Scientist: What is the starting design, and how does it sit? The target is a DUF721 domain-containing protein from a Bacteroidota bacterium, possibly just one domain of it, and the binder is a nanobody.

Target: MKKGNQKTLGDAIEEYLKAFRLDGKLAETRAISSWEKLMGPAISKHTKSIYIKNKTLYISFDSAVLRKELSFAKDKIKSMLNKEAGIEVITEVFLS

Starting design: EVQLVESGGGLVQAGGSLRLSCVASGITIKNDILAWYRQPPGNERDWVATILPRSTYYADSVKGRFTVSRDNAKNTLYLQMNSLEPEDTATYYCWDFYYDIWGQGTLVTVSS

Co-folded model of the target and the binder:
């Protein structure tokens, strides 16, 4: 068993880096989860997929009317989902 | 200062109607996305309806009975509630998507 109350400097750095990565992943999950909460079930039903990759939020819809209406609110979608995430996880929004 | 203020709640008998108002100040609601939510006593806040610039969406439980609309000149969001049921008893809140703000709520009580 490793020393119970002592850590090497390398151990401390590793724990910090893991916590930072997990915080980012959890924040992305909070952002995506808030979409359904904020827009409601009926609008969420028309959302075919939603995910974040390389700080770009990708959302696809099965309704051209909804996609067009939300295209006018890309900046607000980004701002609101980052607020729900607690940190900046989105810098661009792509609607398809 | 950005503010949403709901009004129009009250006591109504089942089958009755009420119109709720949500007056916005410090912001313009034209071309915004807004929603109505409600919180039944002792329960979580539930989504009721959302209005977008050219479309509206409703929870299944209120579809056909409730109508959301906006008056841009008065900077006011409305919820017309018809055929009210005791299960519609709740505090009703408006929410602005763009500014992510809530009103303080207005209580609707539907008696049988």

Colleague: It lies against a mostly helical surface. Every structure and binding effect here is a computational judgment from a modelled interface, with nothing measured. Numbering runs sequentially along each chain, without an antibody scheme.

The binder's framework Tyr37 hydrogen-bonds to the backbone of target Lys37 and Leu38, while its Trp47 covers target Gly40, Pro41 and Ala42. CDR2 meets the target around Ala42, Ile43, Glu69 and Leu70. CDR3 rests on target Leu38, Met39, Lys76, Ile77, Met80 and Lys83.

Scientist: What does D100E do in the binder's CDR3?

Colleague: Computed binding stays about level. Asp100 forms a salt bridge with target Lys83 but sits near the like-charged Glu84. The longer glutamate keeps the bridge, escapes that neighbor and touches target Met80, while binder Trp95 loses target Leu38. These shifts may cancel, and Asp100 stays.

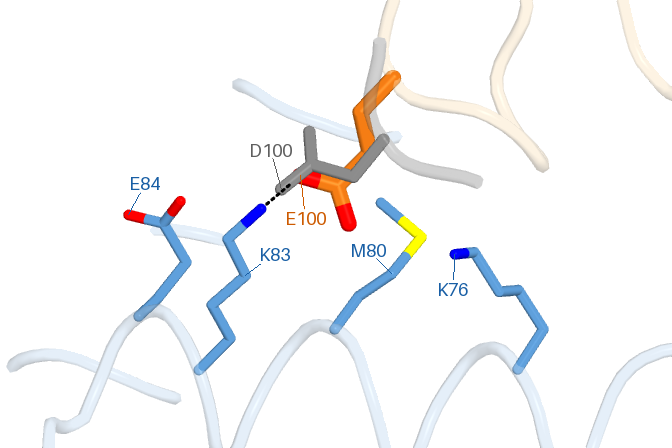
D100E near target Lys76, Met80, Lys83 and Glu84, with the old side chain gray, the new one orange and target residues blue. The close-ups each come from a single predicted structure, whose polar contacts are dashed; the text follows the consensus of the predictions, so the two can differ.

Scientist: And removing the charge with D100S?

Colleague: The predicted effect is neutral, so the starting design stands. Serine gives up the salt bridge but still touches target Lys83 and hydrogen-bonds to it through the backbone. The charge seems dispensable.

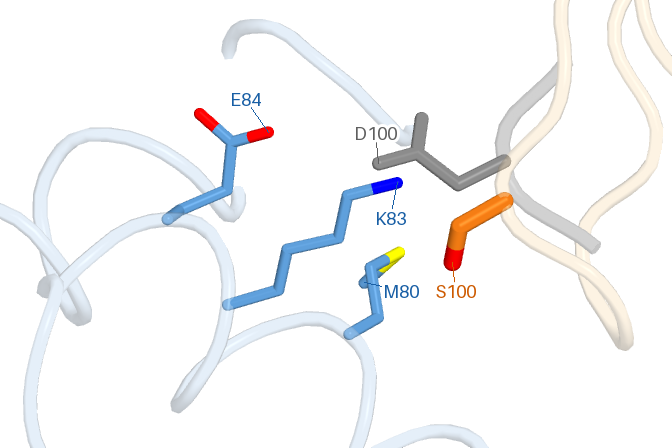
D100S beside target Met80, Lys83 and Glu84.

Scientist: What about L52G in CDR2?

Colleague: Computed binding goes down, and leucine is retained. Leu52 rests against target Glu69 and Leu70, whereas the glycine variant has no reliable placement. Removing the side chain probably leaves a gap and loosens the loop.

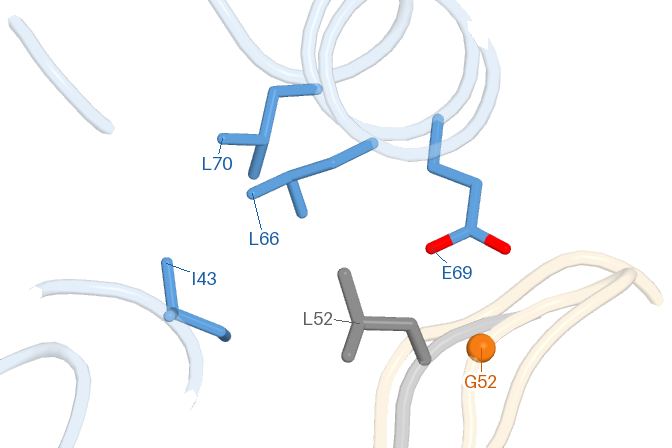
L52G with target Ile43, Leu66, Glu69 and Leu70.

Scientist: How does nearby T50V fare?

Colleague: It is a predicted loss, so Thr50 stays. Threonine touches target Ile43, and valine swaps its hydroxyl for a methyl. That sounds suitable beside isoleucine, yet the variant's position on the target becomes uncertain. The contacts don't explain why.

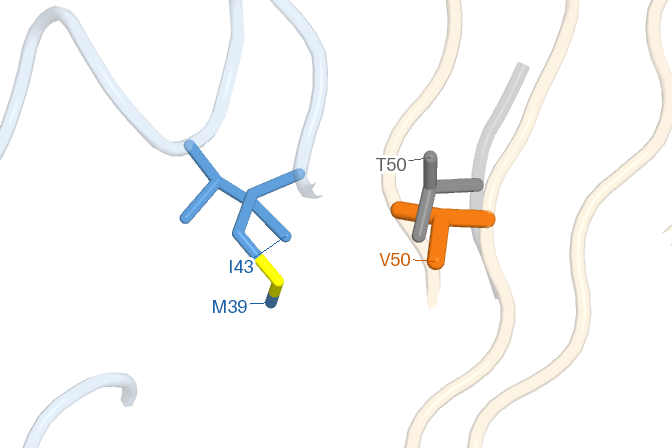
T50V near target Met39 and Ile43.

Scientist: And S55L, in the same loop?

Colleague: The modelled interface improves. Ser55 hydrogen-bonds to target Glu69 through both backbone and side chain. Leucine instead nestles against target Val65, Leu66 and Glu69. Covering that nonpolar patch is probably worth more than hydrogen bonds that water can also supply. This becomes the best design so far.

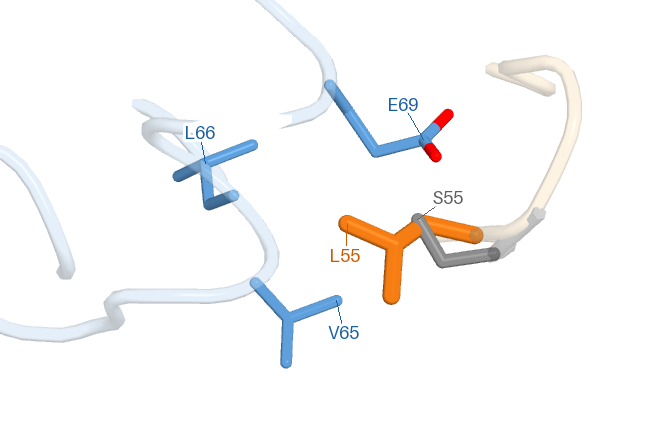
S55L alongside target Val65, Leu66 and Glu69.

Scientist: What happens on adding F97I in CDR3?

Colleague: Computed binding goes up, and the change is carried forward. Phe97 contacts target Met39, Lys76, Ile77 and Met80. Isoleucine keeps the methionines and trades the others for target Leu38. A more compact residue may let the loop sit better, even though binder Asp100 is again close to target Glu84.

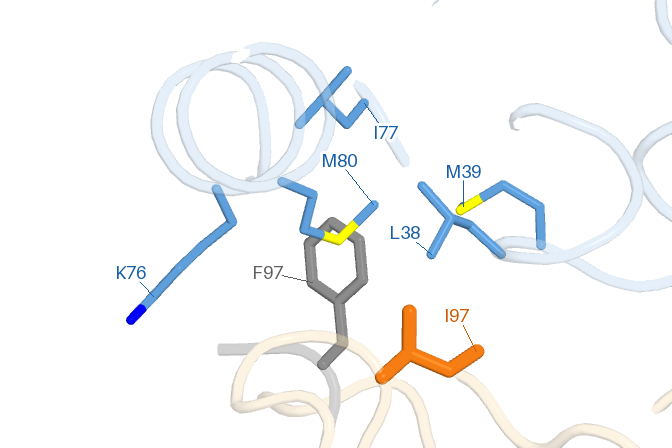
F97I among target Leu38, Met39, Lys76, Ile77 and Met80.

Scientist: What does L52Y do to that design?

Colleague: It brings a large predicted loss and is dropped. Leu52 now lies against target Ile43 and Glu69, but with tyrosine no dependable arrangement emerges. Taken with glycine, this suggests a space that needs filling but cannot accommodate a long aromatic side chain.

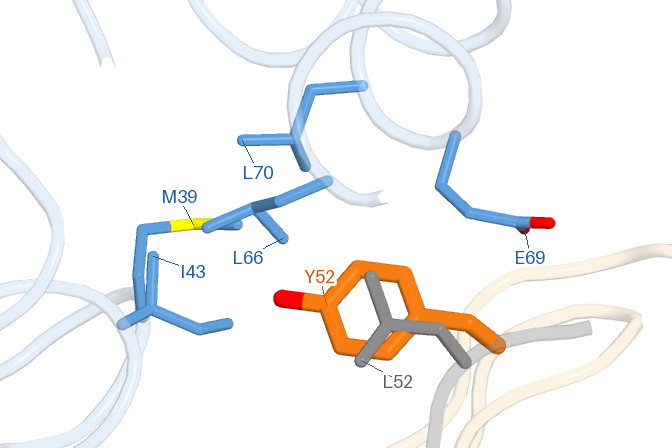
L52Y with target Met39, Ile43, Leu66, Glu69 and Leu70.

Scientist: And I97S?

Colleague: That is a predicted gain, making it the best design so far. Isoleucine's nonpolar contacts with target Leu38, Met39 and Met80 give way to a hydrogen bond from serine to the Leu38 backbone. Binder Ile33 gains target Ile43 and binder Trp95 gains target Met39, although binder Tyr57 leaves Ile43. A small polar residue plausibly satisfies the backbone while letting other side chains settle in.

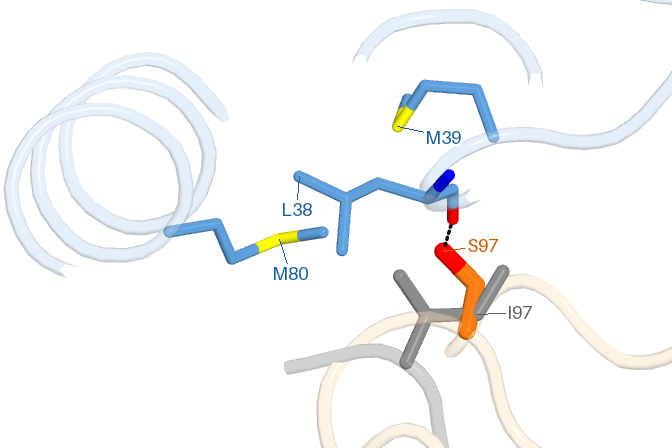
I97S beside target Leu38, Met39 and Met80.

Scientist: How about R54K in CDR2?

Colleague: The modelled interface is essentially as good as before, and Arg54 stays. Lysine loses arginine's salt bridge to target Glu69 but preserves the packing and the backbone hydrogen bond. Those may matter more than the charge pair.

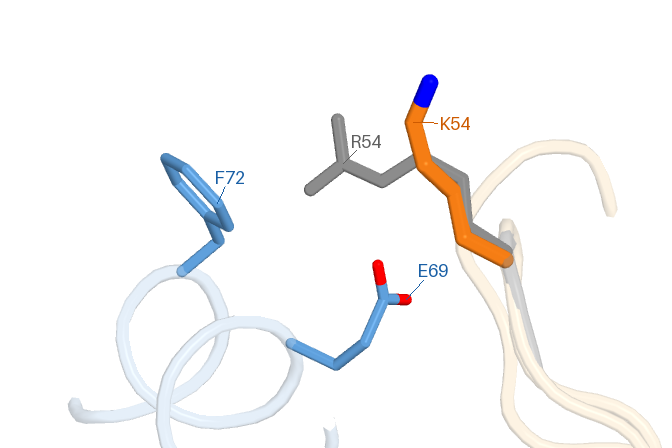
R54K near target Glu69 and Phe72.

Scientist: What comes of Y98W in CDR3?

Colleague: There is no clear predicted change, so tyrosine remains. Tyr98 lies against target Lys76 and Met80, and tryptophan extends that to target Met39 and Ala73. The larger ring fits, but touching more residues brings no evident benefit.

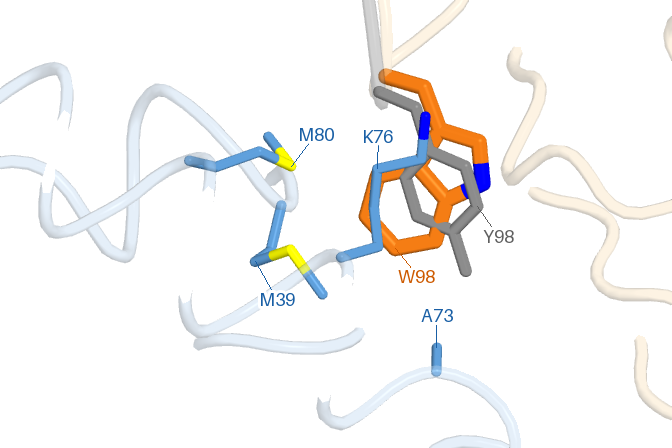
Y98W among target Met39, Ala73, Lys76 and Met80.

Scientist: And S97L, next door?

Colleague: Computed binding falls sharply, so Ser97 stays. Leucine touches target Met39 and Met80 but cannot make serine's hydrogen bond to the Leu38 backbone, and the binder shifts. Its Tyr37 regains the backbone of target Lys37 and Leu38, and its Trp47 regains target Gly40. Meanwhile, its Ile33 loses target Met39 and Ile43, and its Trp95 loses Met39. As with phenylalanine and isoleucine, bulk here seems to hinder the seating that serine allows.

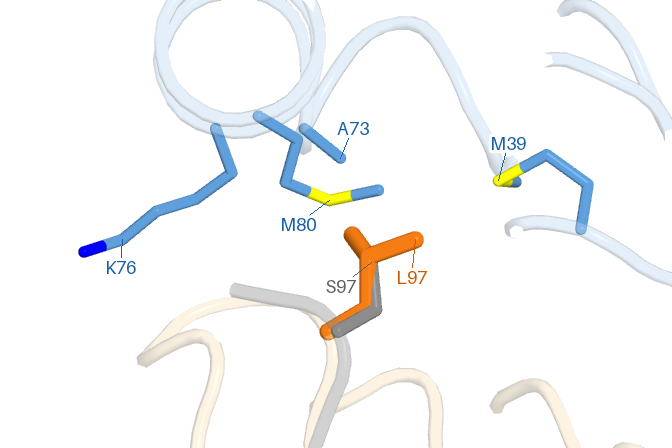
S97L with target Met39, Ala73, Lys76 and Met80, the old binder laid onto the new pose.

Scientist: What about Y98V?

Colleague: The predicted effect is strongly negative, and the change is discarded. Valine still touches target Lys76 and Met80, as tyrosine does. However, binder Ile33 loses target Ile43 and binder Trp95 loses target Met39. New contacts from binder Asp32, Leu52 and Tyr57 apparently fail to compensate. Since tryptophan is tolerated, a broad ring may help position the binder.

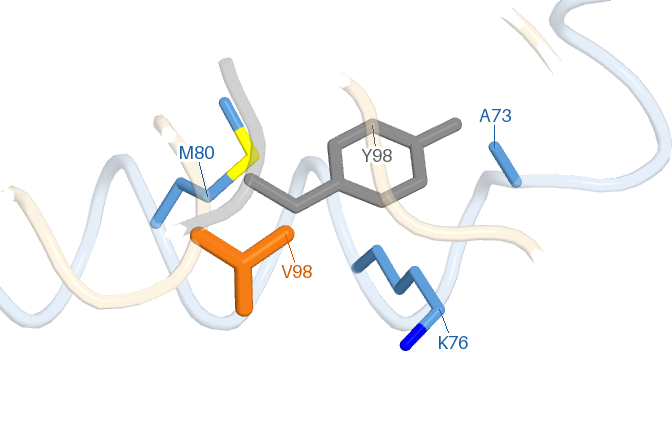
Y98V near target Ala73, Lys76 and Met80.

Scientist: Back in CDR2, what does T50E do?

Colleague: Computed binding holds roughly steady, and threonine is kept. In the best design so far, Thr50 only grazes target Ala42. Glutamate reaches target Ile43, and binder Asp32 gains a salt bridge to target Lys76. Evidently a longer, charged side chain can fit here.

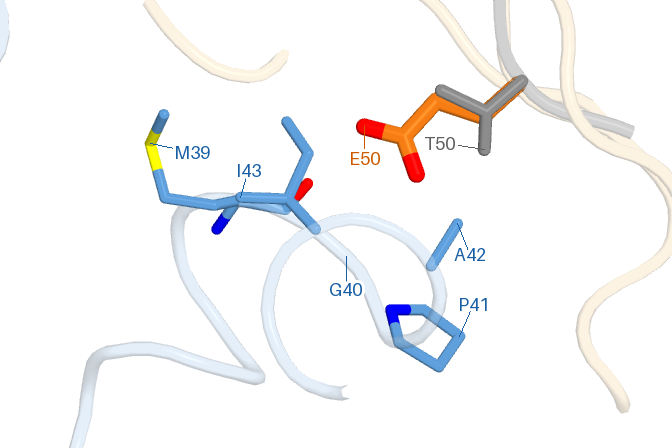
T50E with target Met39, Gly40, Pro41, Ala42 and Ile43.

Scientist: And the opposite charge, T50K?

Colleague: The modelled interface deteriorates severely, so Thr50 stays. Its light touch on target Ala42 gives way to a complex with no trustworthy arrangement. Threonine and glutamate both offer a side-chain oxygen, which lysine and valine lack, but no contact confirms that as the reason.

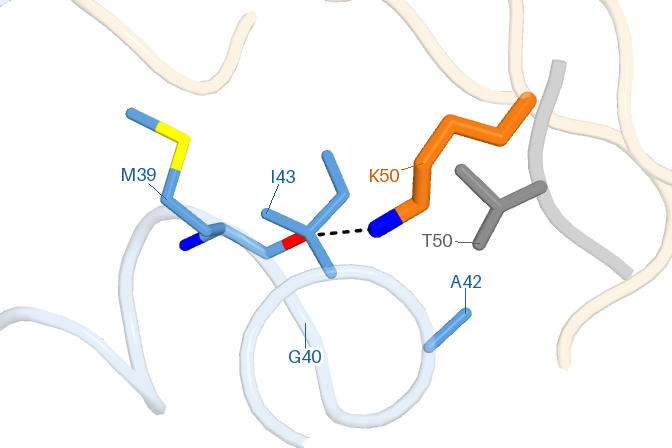
T50K near target Met39, Gly40, Ala42 and Ile43.

Scientist: How does L55F turn out?

Colleague: It is a major predicted loss, and Leu55 is retained. Leucine spans target Val65, Leu66 and Glu69, while phenylalanine holds only Val65. The patch seems to need the right shape as well as nonpolar character, and a flat ring may fit it poorly.

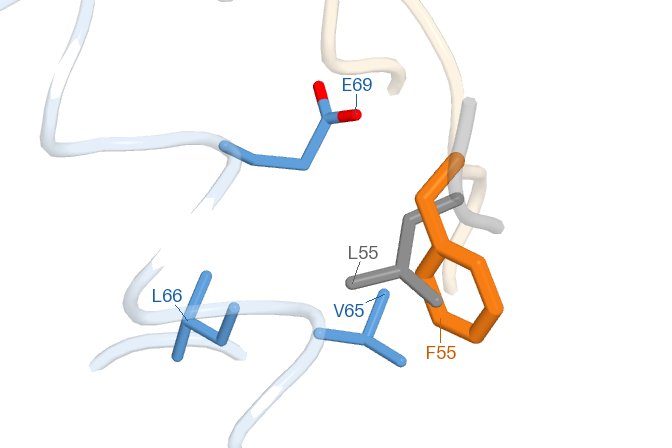
L55F alongside target Val65, Leu66 and Glu69.

Scientist: What about Y57H, further along CDR2?

Colleague: Computed binding drops steeply, so tyrosine stays. Tyr57 covers target Ala42 and His46, but histidine reaches only Ala42. Binder Trp95 also loses target Met39, though binder Asp32 pairs with target Lys76. The smaller, more polar ring probably covers too little of this helix.

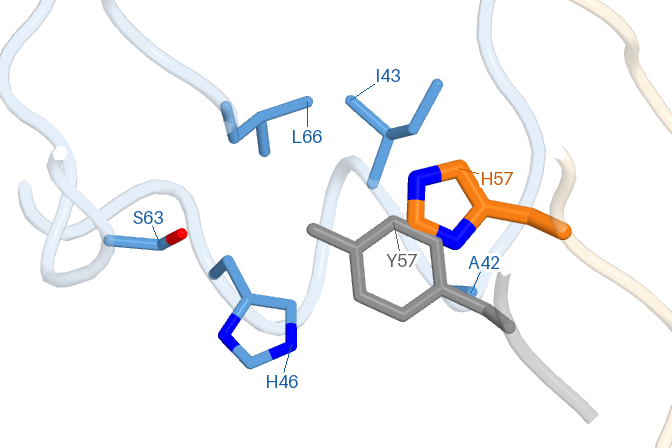
Y57H with target Ala42, Ile43, His46, Ser63 and Leu66.

Scientist: And W95H in CDR3?

Colleague: The predicted effect is positive, giving a new best design so far. Trp95 touches target Leu38 and Met39, and histidine keeps only Leu38. In exchange, binder Asp100 reaches Leu38 and binder Asp32 bridges to target Lys76. Less bulk may let the loops settle closer. That bridge also appears in variants with predicted losses, so it is unlikely to be the whole explanation.

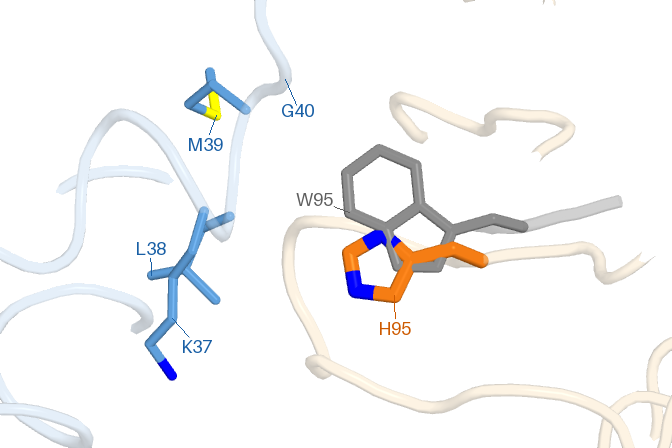
W95H near target Lys37, Leu38, Met39 and Gly40.

Scientist: What does R54Y do on that background?

Colleague: Computed binding hardly moves, and Arg54 stays. Tyrosine loses arginine's salt bridge to target Glu69 and its contact with target Phe72, but keeps the packing and backbone hydrogen bond to Glu69. Binder Leu55 gains a backbone hydrogen bond to that glutamate, while binder Pro53 loses touch with it. As with lysine, the backbone seems more important than the side chain.

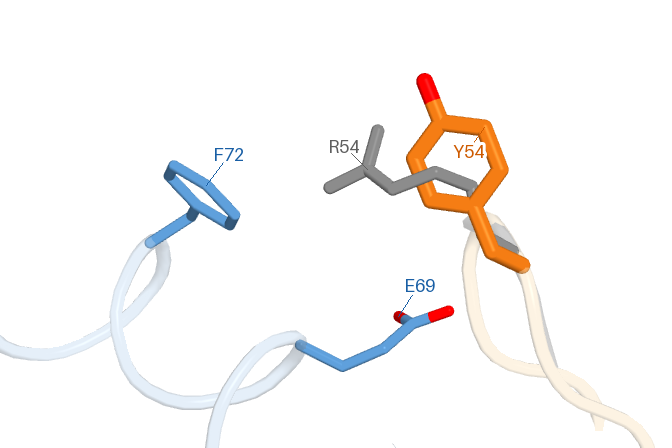
R54Y beside target Glu69 and Phe72.

Scientist: Which design is best overall?

Colleague: The one carrying S55L+W95H+F97S, with position 97 reached by way of isoleucine. It shows a large predicted gain over the start, and its interface is modelled with confidence.

Final design: EVQLVESGGGLVQAGGSLRLSCVASGITIKNDILAWYRQPPGNERDWVATILPRLTYYADSVKGRFTVSRDNAKNTLYLQMNSLEPEDTATYYCHDSYYDIWGQGTLVTVSS

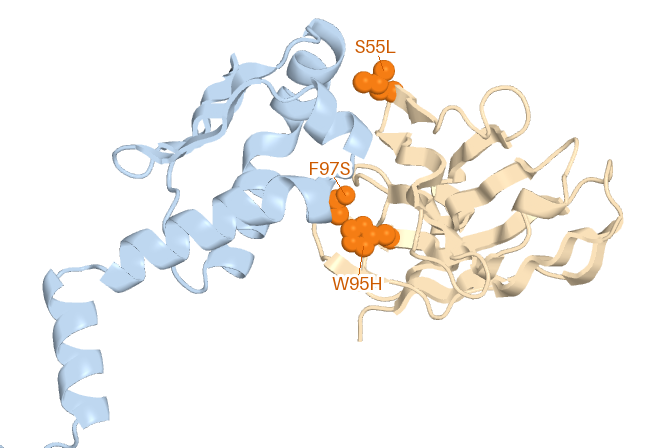
The whole final complex, with the target pale blue, the binder pale orange and side chains that differ from the start as orange spheres.

Scientist: So what does this target want from a binder?

Colleague: In CDR2, the predictions favor leucine at 52 against target Ile43 and Glu69, leucine at 55 over target Val65 and Leu66, and tyrosine at 57 across target Ala42 and His46. Binder Ile33 and Trp47 add cover from target Met39 to Ile43. In CDR3, they favor less bulk near target Leu38, with histidine at 95 and a hydrogen-bonding serine at 97, followed by a large aromatic at 98 against target Lys76.

The charges at binder positions 54 and 100 appear optional, and position 50 accepts threonine or glutamate. The predictions argue against valine or lysine at 50, glycine or tyrosine at 52, phenylalanine at 55, histidine at 57, bulky nonpolar residues at 97 and valine at 98.